Side-chain replacements in a minibinder against a deazaflavin-dependent nitroreductase

The target is a deazaflavin-dependent nitroreductase from Actinomycetota.

Target sequence: MTTLFEDEHVRRYEETDGEVGEGWENAPTTLILTTTGRRTGAARKRALVYQDYDGAYVVVASRGGADRHPDWYFNLLADPDALVQVMADKFPVRARTADGAERAALWAKMTAAWPDYEEYQSRTQRQIPVVVLERV

Starting binder: QPLISPEEFAEKYNPKSFEELKAIVRKLSEDNEDLSQDESAHLIFYYYDYLQEQRRKKKRKKR

Predicted complex (target, then binder):
């Protein structure tokens, strides 16, 4: 379930072709991820902090440390084909969950960008997924 | 539940950096039991977007 301020960020991002996300030094960047709802088939949009990774984009399914994965992660498990918007560019991606040493390295990369992920992990026993969105 | 508007936030706190913005929102979230951690993280961007839009409007006036 999305909240008012989550929807507002998506709206502003789309209206400005991502320019709303440009600003202060050291502010994290976000992308808009569109997944296919696993129950409805409807498009579902979320704004996510990301990092570049060898031509792909890395996002974290943290949901603030809640014990259940976010809906967008379950949507990707059911249908890994998705759409990403970065600034004005919109393009298809295929998702995969990082594991093993790759996940460990990417977790460190993401926590360097958003240190709160360590706190989120401490709040739950689920291993928070690190998702790689590969451009197709 | 009504949080202060982005306009009120900007006037009251006037943060000068992302780290300052994040710290303020974190403290406000600790005082609000109705906000989940996920919602609190997104609240940062709710205020951030407004602040950057205002800065961008000022830049455009100086064409």
């Amino acid at each position: 379930m999305t909240t008012l301020f989550e929807d507002e960020h998506v709206r502003r991002y789309e209206e400005t072709d991502g320019e709303v996300g440009e600003g202060w030094e050291n502010a994290p960047t976000t992308l808009i991820l569109t997944t296919t709802g696993r129950r409805t088939g409807a498009a579902r949009k979320r704004a996510l902090v990301y990092q570049d990774y060898d031509g792909a984009y890395v996002v974290v399914a943290s949901r603030g440390g809640a014990d259940r994965h976010p809906d967008w992660y379950f949507n990707l498990l059911a249908d890994p084909d998705a759409l990403v918007q970065v600034m004005a560019d919109k393009f298809p991606v295929r998702a995969r969950t990082a594991d093993g040493a790759e996940r460990a390295a990417l977790w460190a990369k993401m926590t360097a960008a958003w240190p709160d992920y360590e706190e989120y992990q401490s709040r739950t026993q689920r291993q928070i997924p690190v998702v790689v969105l590969e451009r197709v | 539940q009504p949080l202060i508007s982005p306009e009120e936030f900007a006037e009251k706190y006037n943060p000068k950096s992302f780290e300052e913005l994040k710290a303020i929102v974190r403290k406000l979230s600790e005082d609000n039991e109705d906000l989940s951690q996920d919602e609190s993280a997104h609240l940062i961007f709710y205020y951030y977007d407004y602040l950057q839009e205002q800065r961008r409007k000022k830049k455009r006036k100086k064409r």

All structures and outcomes here are computed predictions, and none has been confirmed by experiment.

1. Replacing binder leucine 35 with valine, in a loop, and alanine 41 with leucine, in the third helix, leaves the ranking about the same. Neither the starting design nor this variant settles reliably on the target, so there are no contacts to interpret. The starting design remains the current lead.

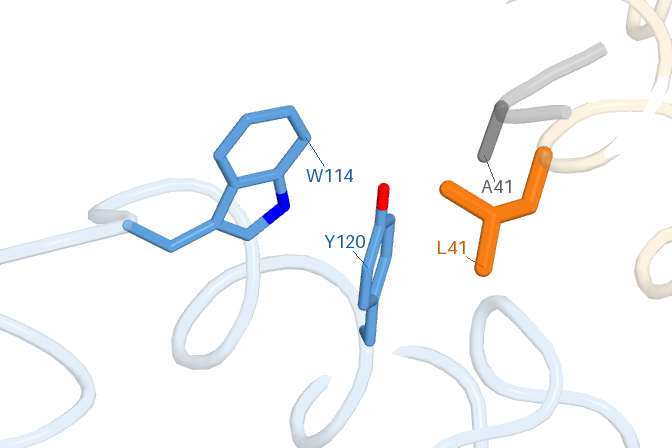
Alanine 41 to leucine near target Trp114 and Tyr120, with the old side chain in gray, the new one in orange and target residues in blue. Each close-up shows one of several predicted models, with close polar atoms joined by dashes; the discussion ignores those that don't recur across predictions.

2. Changing glutamate 39 to phenylalanine, in the binder's third helix, makes little difference to the calculation. An aromatic ring takes the place of a charge, but the binder's position stays uncertain.

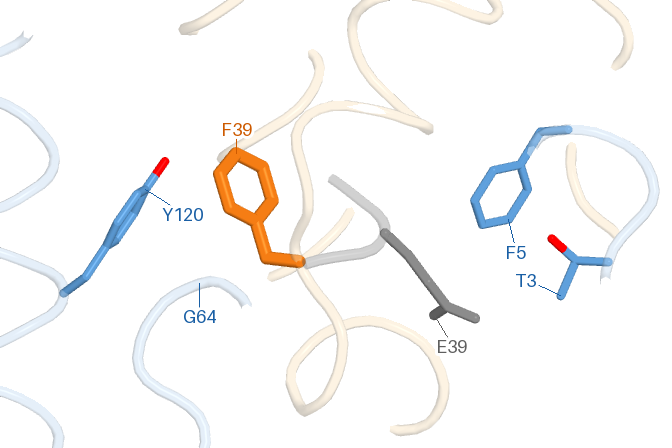
Glutamate 39 to phenylalanine, with target Thr3, Phe5, Gly64 and Tyr120.

3. With tyrosine 46 changed to phenylalanine in the same helix, the variant ranks about level with the lead. Only a hydroxyl is removed, and without a dependable pose we cannot say what it was doing.

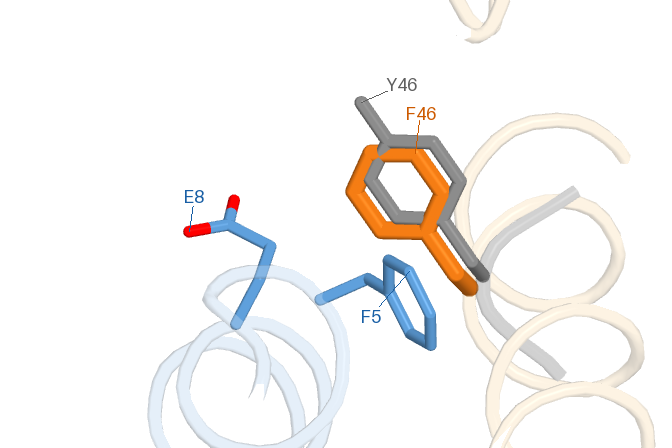
Tyrosine 46 to phenylalanine, with target Phe5 and Glu8.

4. Two binder loop replacements, leucine 3 to lysine and leucine 35 to isoleucine, together rank worse. One adds a charge and the other moves a side-chain branch closer to the backbone. The docking remains unresolved, and neither can be singled out.

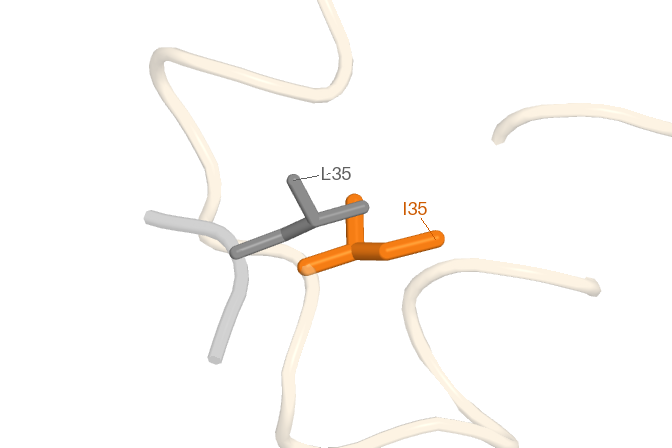
Leucine 35 to isoleucine, with the old binder laid onto the new pose and no target residue close enough to draw.

5. Glutamine 37 to phenylalanine, early in the binder's third helix, is neither favored nor disfavored. The added hydrophobic surface yields no trustworthy placement.

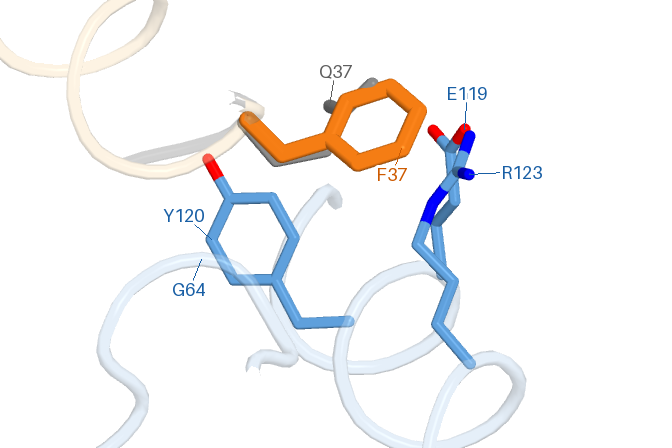
Glutamine 37 to phenylalanine, with target Gly64, Glu119, Tyr120 and Arg123.

6. The calculation disfavors the pairing of lysine 16 to methionine, in a binder loop, with leucine 43 to phenylalanine, in the third helix. The variant sheds a charge and gains bulk, but has no reliable contacts to explain the decline.

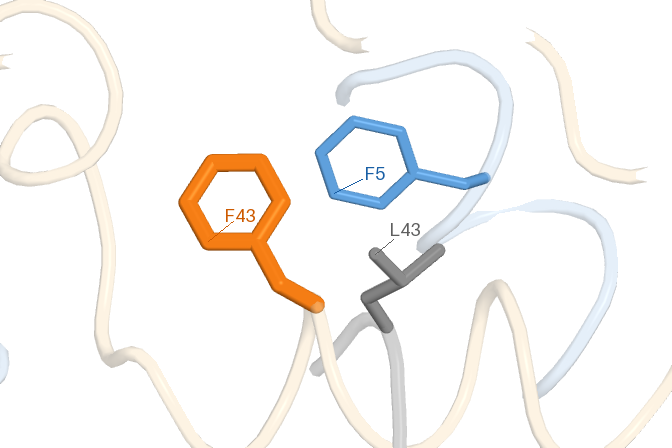
Leucine 43 to phenylalanine, with target Phe5.

7. Changing binder glutamine 37 to glutamate leaves the ranking essentially unchanged. A defined pose does appear, in which Glu37 rests against target Gly64 and Arg123 and forms a salt bridge with the arginine. The charges are complementary, but the replacement is not kept.

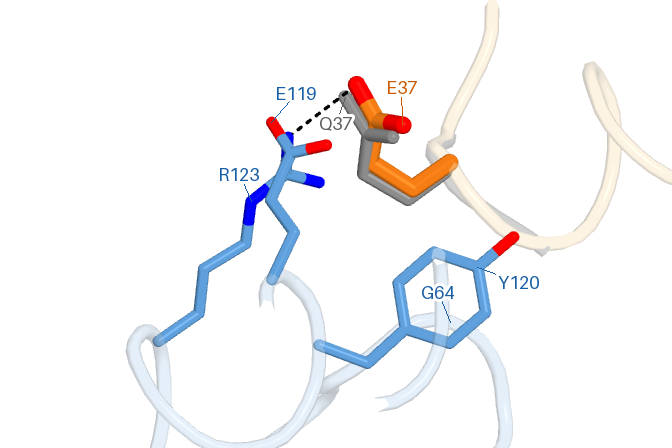
Glutamine 37 to glutamate, with target Gly64, Glu119, Tyr120 and Arg123.

8. On its own, binder leucine 43 to tyrosine ranks worse. Again there is no dependable pose. Both variants with an aromatic ring here have lost ground, which suggests that leucine's size or shape suits the position better.

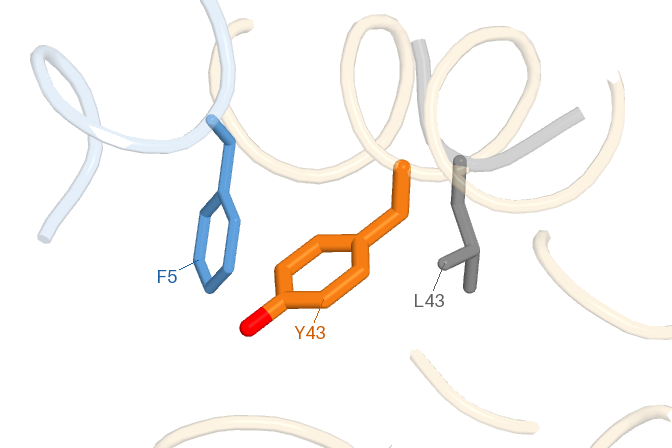
Leucine 43 to tyrosine, with target Phe5.

9. Binder glutamine 37 to aspartate ranks about the same as the lead. Like glutamate, the shorter acid gives a defined pose, touching target Gly64 and pairing with Arg123. This salt bridge apparently is not enough to lift the design, and Gln37 stays.

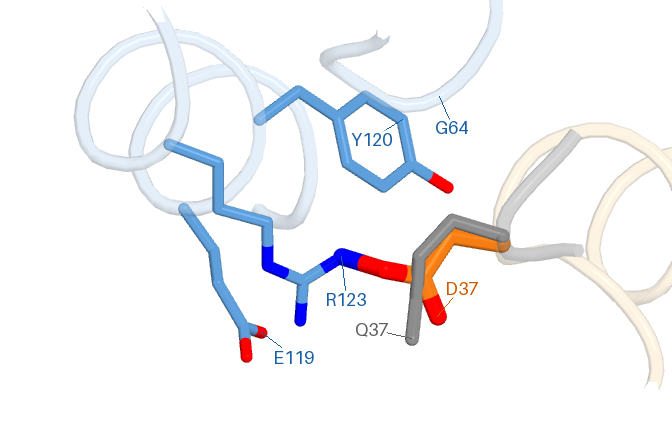
Glutamine 37 to aspartate, with target Gly64, Glu119, Tyr120 and Arg123.

10. With aspartate 49 changed to arginine in the third helix, the binder is predicted to bind far more tightly. Where the aspartate had no assignable partners, Arg49 hydrogen-bonds to target His9, Thr30 and the backbone of Gly18, and lies against His9, Tyr13 and Gly18. Arginine's long reach and several hydrogen-bond donors probably let it anchor the helix, and removing a negative charge near an acidic stretch of the target may also help. This variant becomes the current lead.

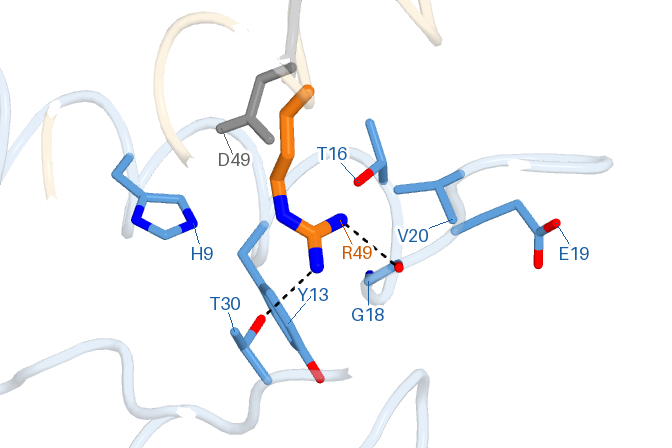
Aspartate 49 to arginine, with target His9, Tyr13, Gly18, Thr30 and neighboring residues.

11. Histidine 42 to arginine and tyrosine 46 to aspartate, made together in the third helix, rank far worse. In the lead, binder His42 sits against target Phe5 and Glu6, and binder Tyr46 against Phe5, Glu8 and Arg12. The variant no longer docks reliably. Exchanging both rings around Phe5 for charged groups is a plausible cause, though their shares cannot be separated.

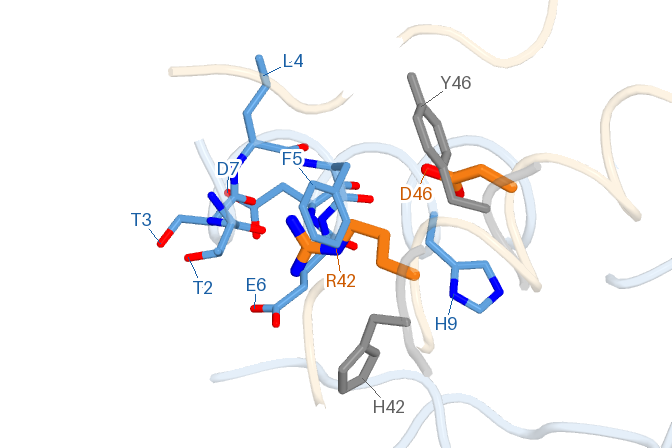
Histidine 42 to arginine and tyrosine 46 to aspartate, laid onto the earlier design's pose, with target Phe5, Glu6, His9 and neighboring residues.

12. The calculation favors phenylalanine 45 to leucine, also in the third helix. Binder Phe45 touched target His9, Pro28, Thr30, Val49 and Trp114, and leucine keeps only the last three. Farther along, binder Arg56 gains contact with target Val20, while binder Gln52 loses its packing on target Gly23 and binder Arg55 its hydrogen bond to that glycine's backbone. The contacts alone do not explain the gain, although a smaller hydrophobic group may seat more easily. Leu45 joins Arg49 in the current lead.

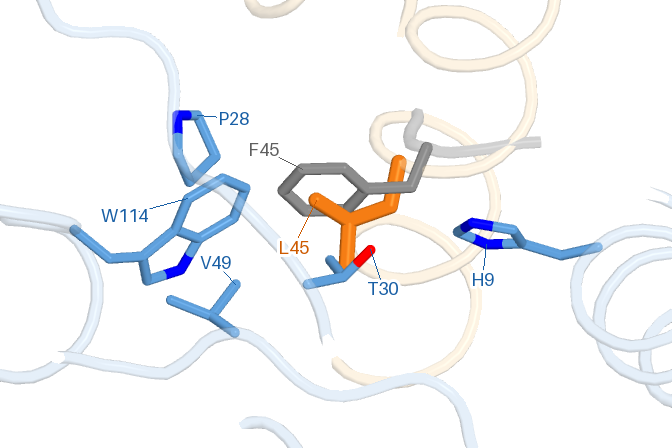
Phenylalanine 45 to leucine, with target His9, Pro28, Thr30, Val49 and Trp114.

13. Changing binder glutamate 39 to methionine gives a variant predicted to bind more weakly. Glutamate touched target Thr2 and hydrogen-bonded to it; methionine keeps the contact and reaches target Phe5, but loses the bond. Binder Gln52 also gains a hydrogen bond to the backbone of target Glu22. A polar group at 39 may matter once the binder is seated, which could be why phenylalanine made no difference in the poorly placed starting design.

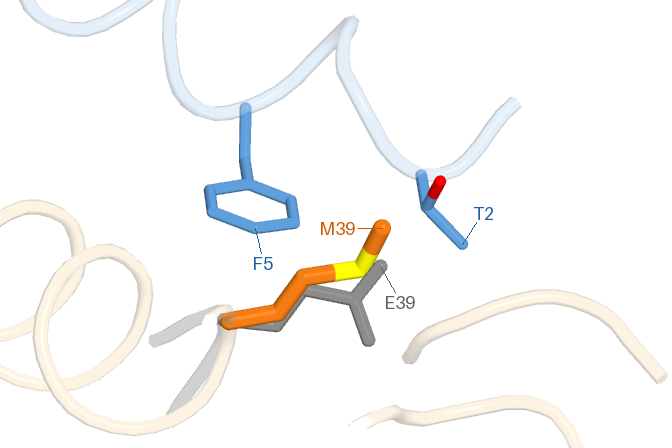
Glutamate 39 to methionine, with target Thr2 and Phe5.

14. Alanine 41 to methionine and glutamine 52 to methionine, both in the third helix, together rank better. Binder Ala41 only grazed target Trp114 and Tyr120, whereas Met41 fits against both, plus Val49 and Tyr117. Binder Gln52 touched target Val20 and made a backbone-to-backbone hydrogen bond with Gly21; Met52 loses that bond but lies against Val20, Gly23 and Trp24. Binder Arg55 recovers its bond to the target Gly23 backbone, and binder Leu45 loses contact with target Trp114. Flexible, nonpolar methionine plausibly suits both hydrophobic patches, but neither replacement can be credited alone. Both enter the current lead.

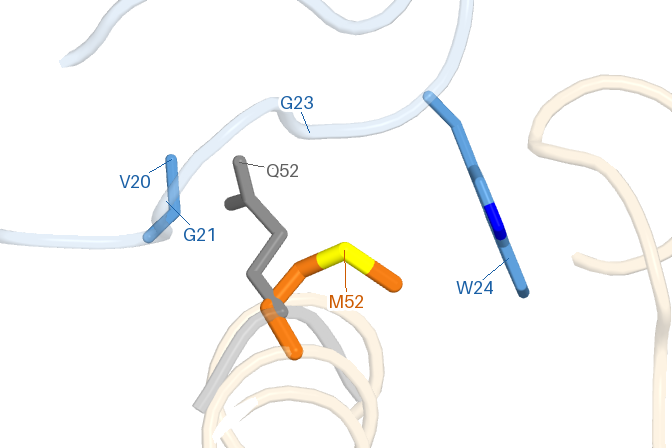
Glutamine 52 to methionine, with target Val20, Gly21, Gly23 and Trp24.

15. Combining arginine 26 to aspartate, in the binder's second helix, with glutamate 39 to methionine is strongly disfavored. Binder Arg26 formed a salt bridge with target Asp116, and aspartate puts a like charge there instead. Binder Glu39 touches target Thr3 in this lead, and methionine adds Phe5. Binder Met41 also loses target Tyr120, while binder Arg49 loses its packing on target His9 and its bond to Thr30. Repulsion probably contributes, but Met39 already ranked worse alone, so the charge reversal need not account for the whole drop.

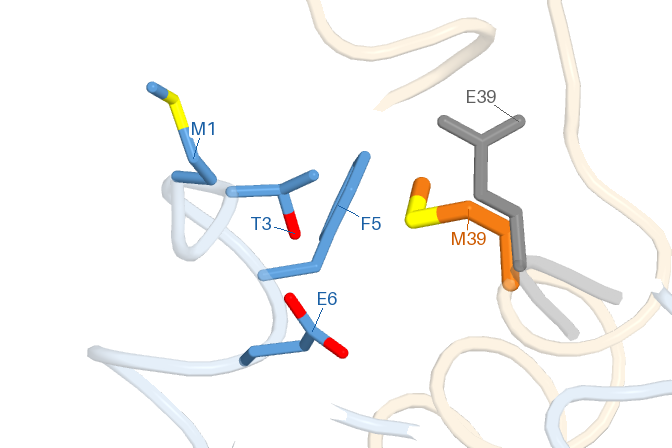
Glutamate 39 to methionine, with target Met1, Thr3, Phe5 and Glu6.

16. Leucine 21 to arginine, in the second helix, with aspartate 38 to glutamate, in the third, is predicted to weaken binding greatly. In the lead, binder Leu21 rests on target Trp24, and binder Asp38 touches target Arg63 while lying close to the like charge of Glu6. The variant has no dependable pose. Arginine may spoil a hydrophobic contact, and the longer acid may worsen the repulsion, but neither is tested separately.

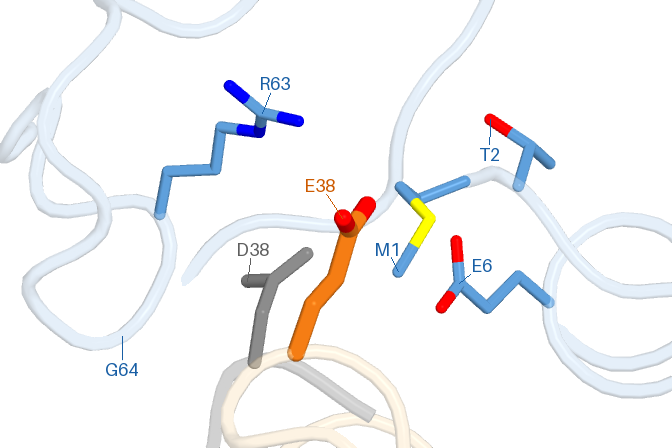
Aspartate 38 to glutamate, laid onto the earlier design's pose, with target Glu6, Arg63, Gly64 and neighboring residues.

The best design overall is variant 14, which carries Met41, Leu45, Arg49 and Met52. It ranks far better than the start and has a confidently predicted interface.

Final binder: QPLISPEEFAEKYNPKSFEELKAIVRKLSEDNEDLSQDESMHLILYYYRYLMEQRRKKKRKKR

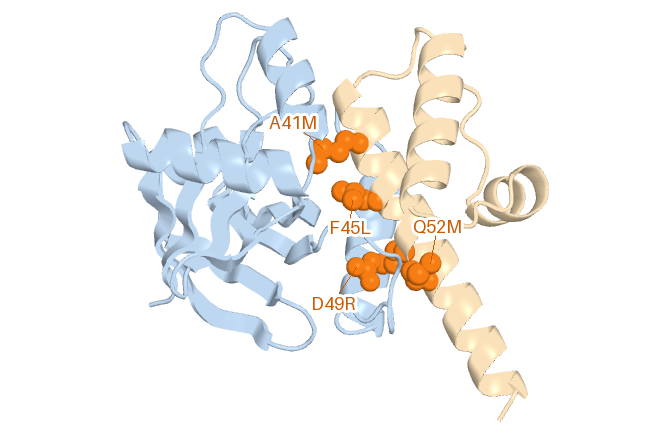
The whole final complex, with the target in pale blue, the binder in pale orange and the side chains that differ from the start as orange spheres.

Against this target, the predictions favor an interface carried mainly by the binder's third helix. The clearest preference is arginine at 49, hydrogen-bonding to target His9, Thr30 and the Gly18 backbone. Leucine is preferred to phenylalanine at 45, against target Thr30 and Val49. Methionines at 41 and 52 are favored as a pair, one in the target's aromatic cluster of Trp114, Tyr117 and Tyr120, the other beside Val20 and Trp24.

The calculations also support keeping binder His42, Leu43 and Tyr46 around target Phe5, binder Leu21 on target Trp24, and binder Arg26 opposite target Asp116, although most of this evidence comes from paired replacements. They argue against methionine in place of glutamate at 39 and aromatic rings at 43 and, more tentatively, against an acid at 26, arginine at 21 together with glutamate at 38, or charged groups at both 42 and 46. Extra contacts are not enough in themselves: an acid at 37 forms a salt bridge with target Arg123 yet brings the starting design no predicted gain.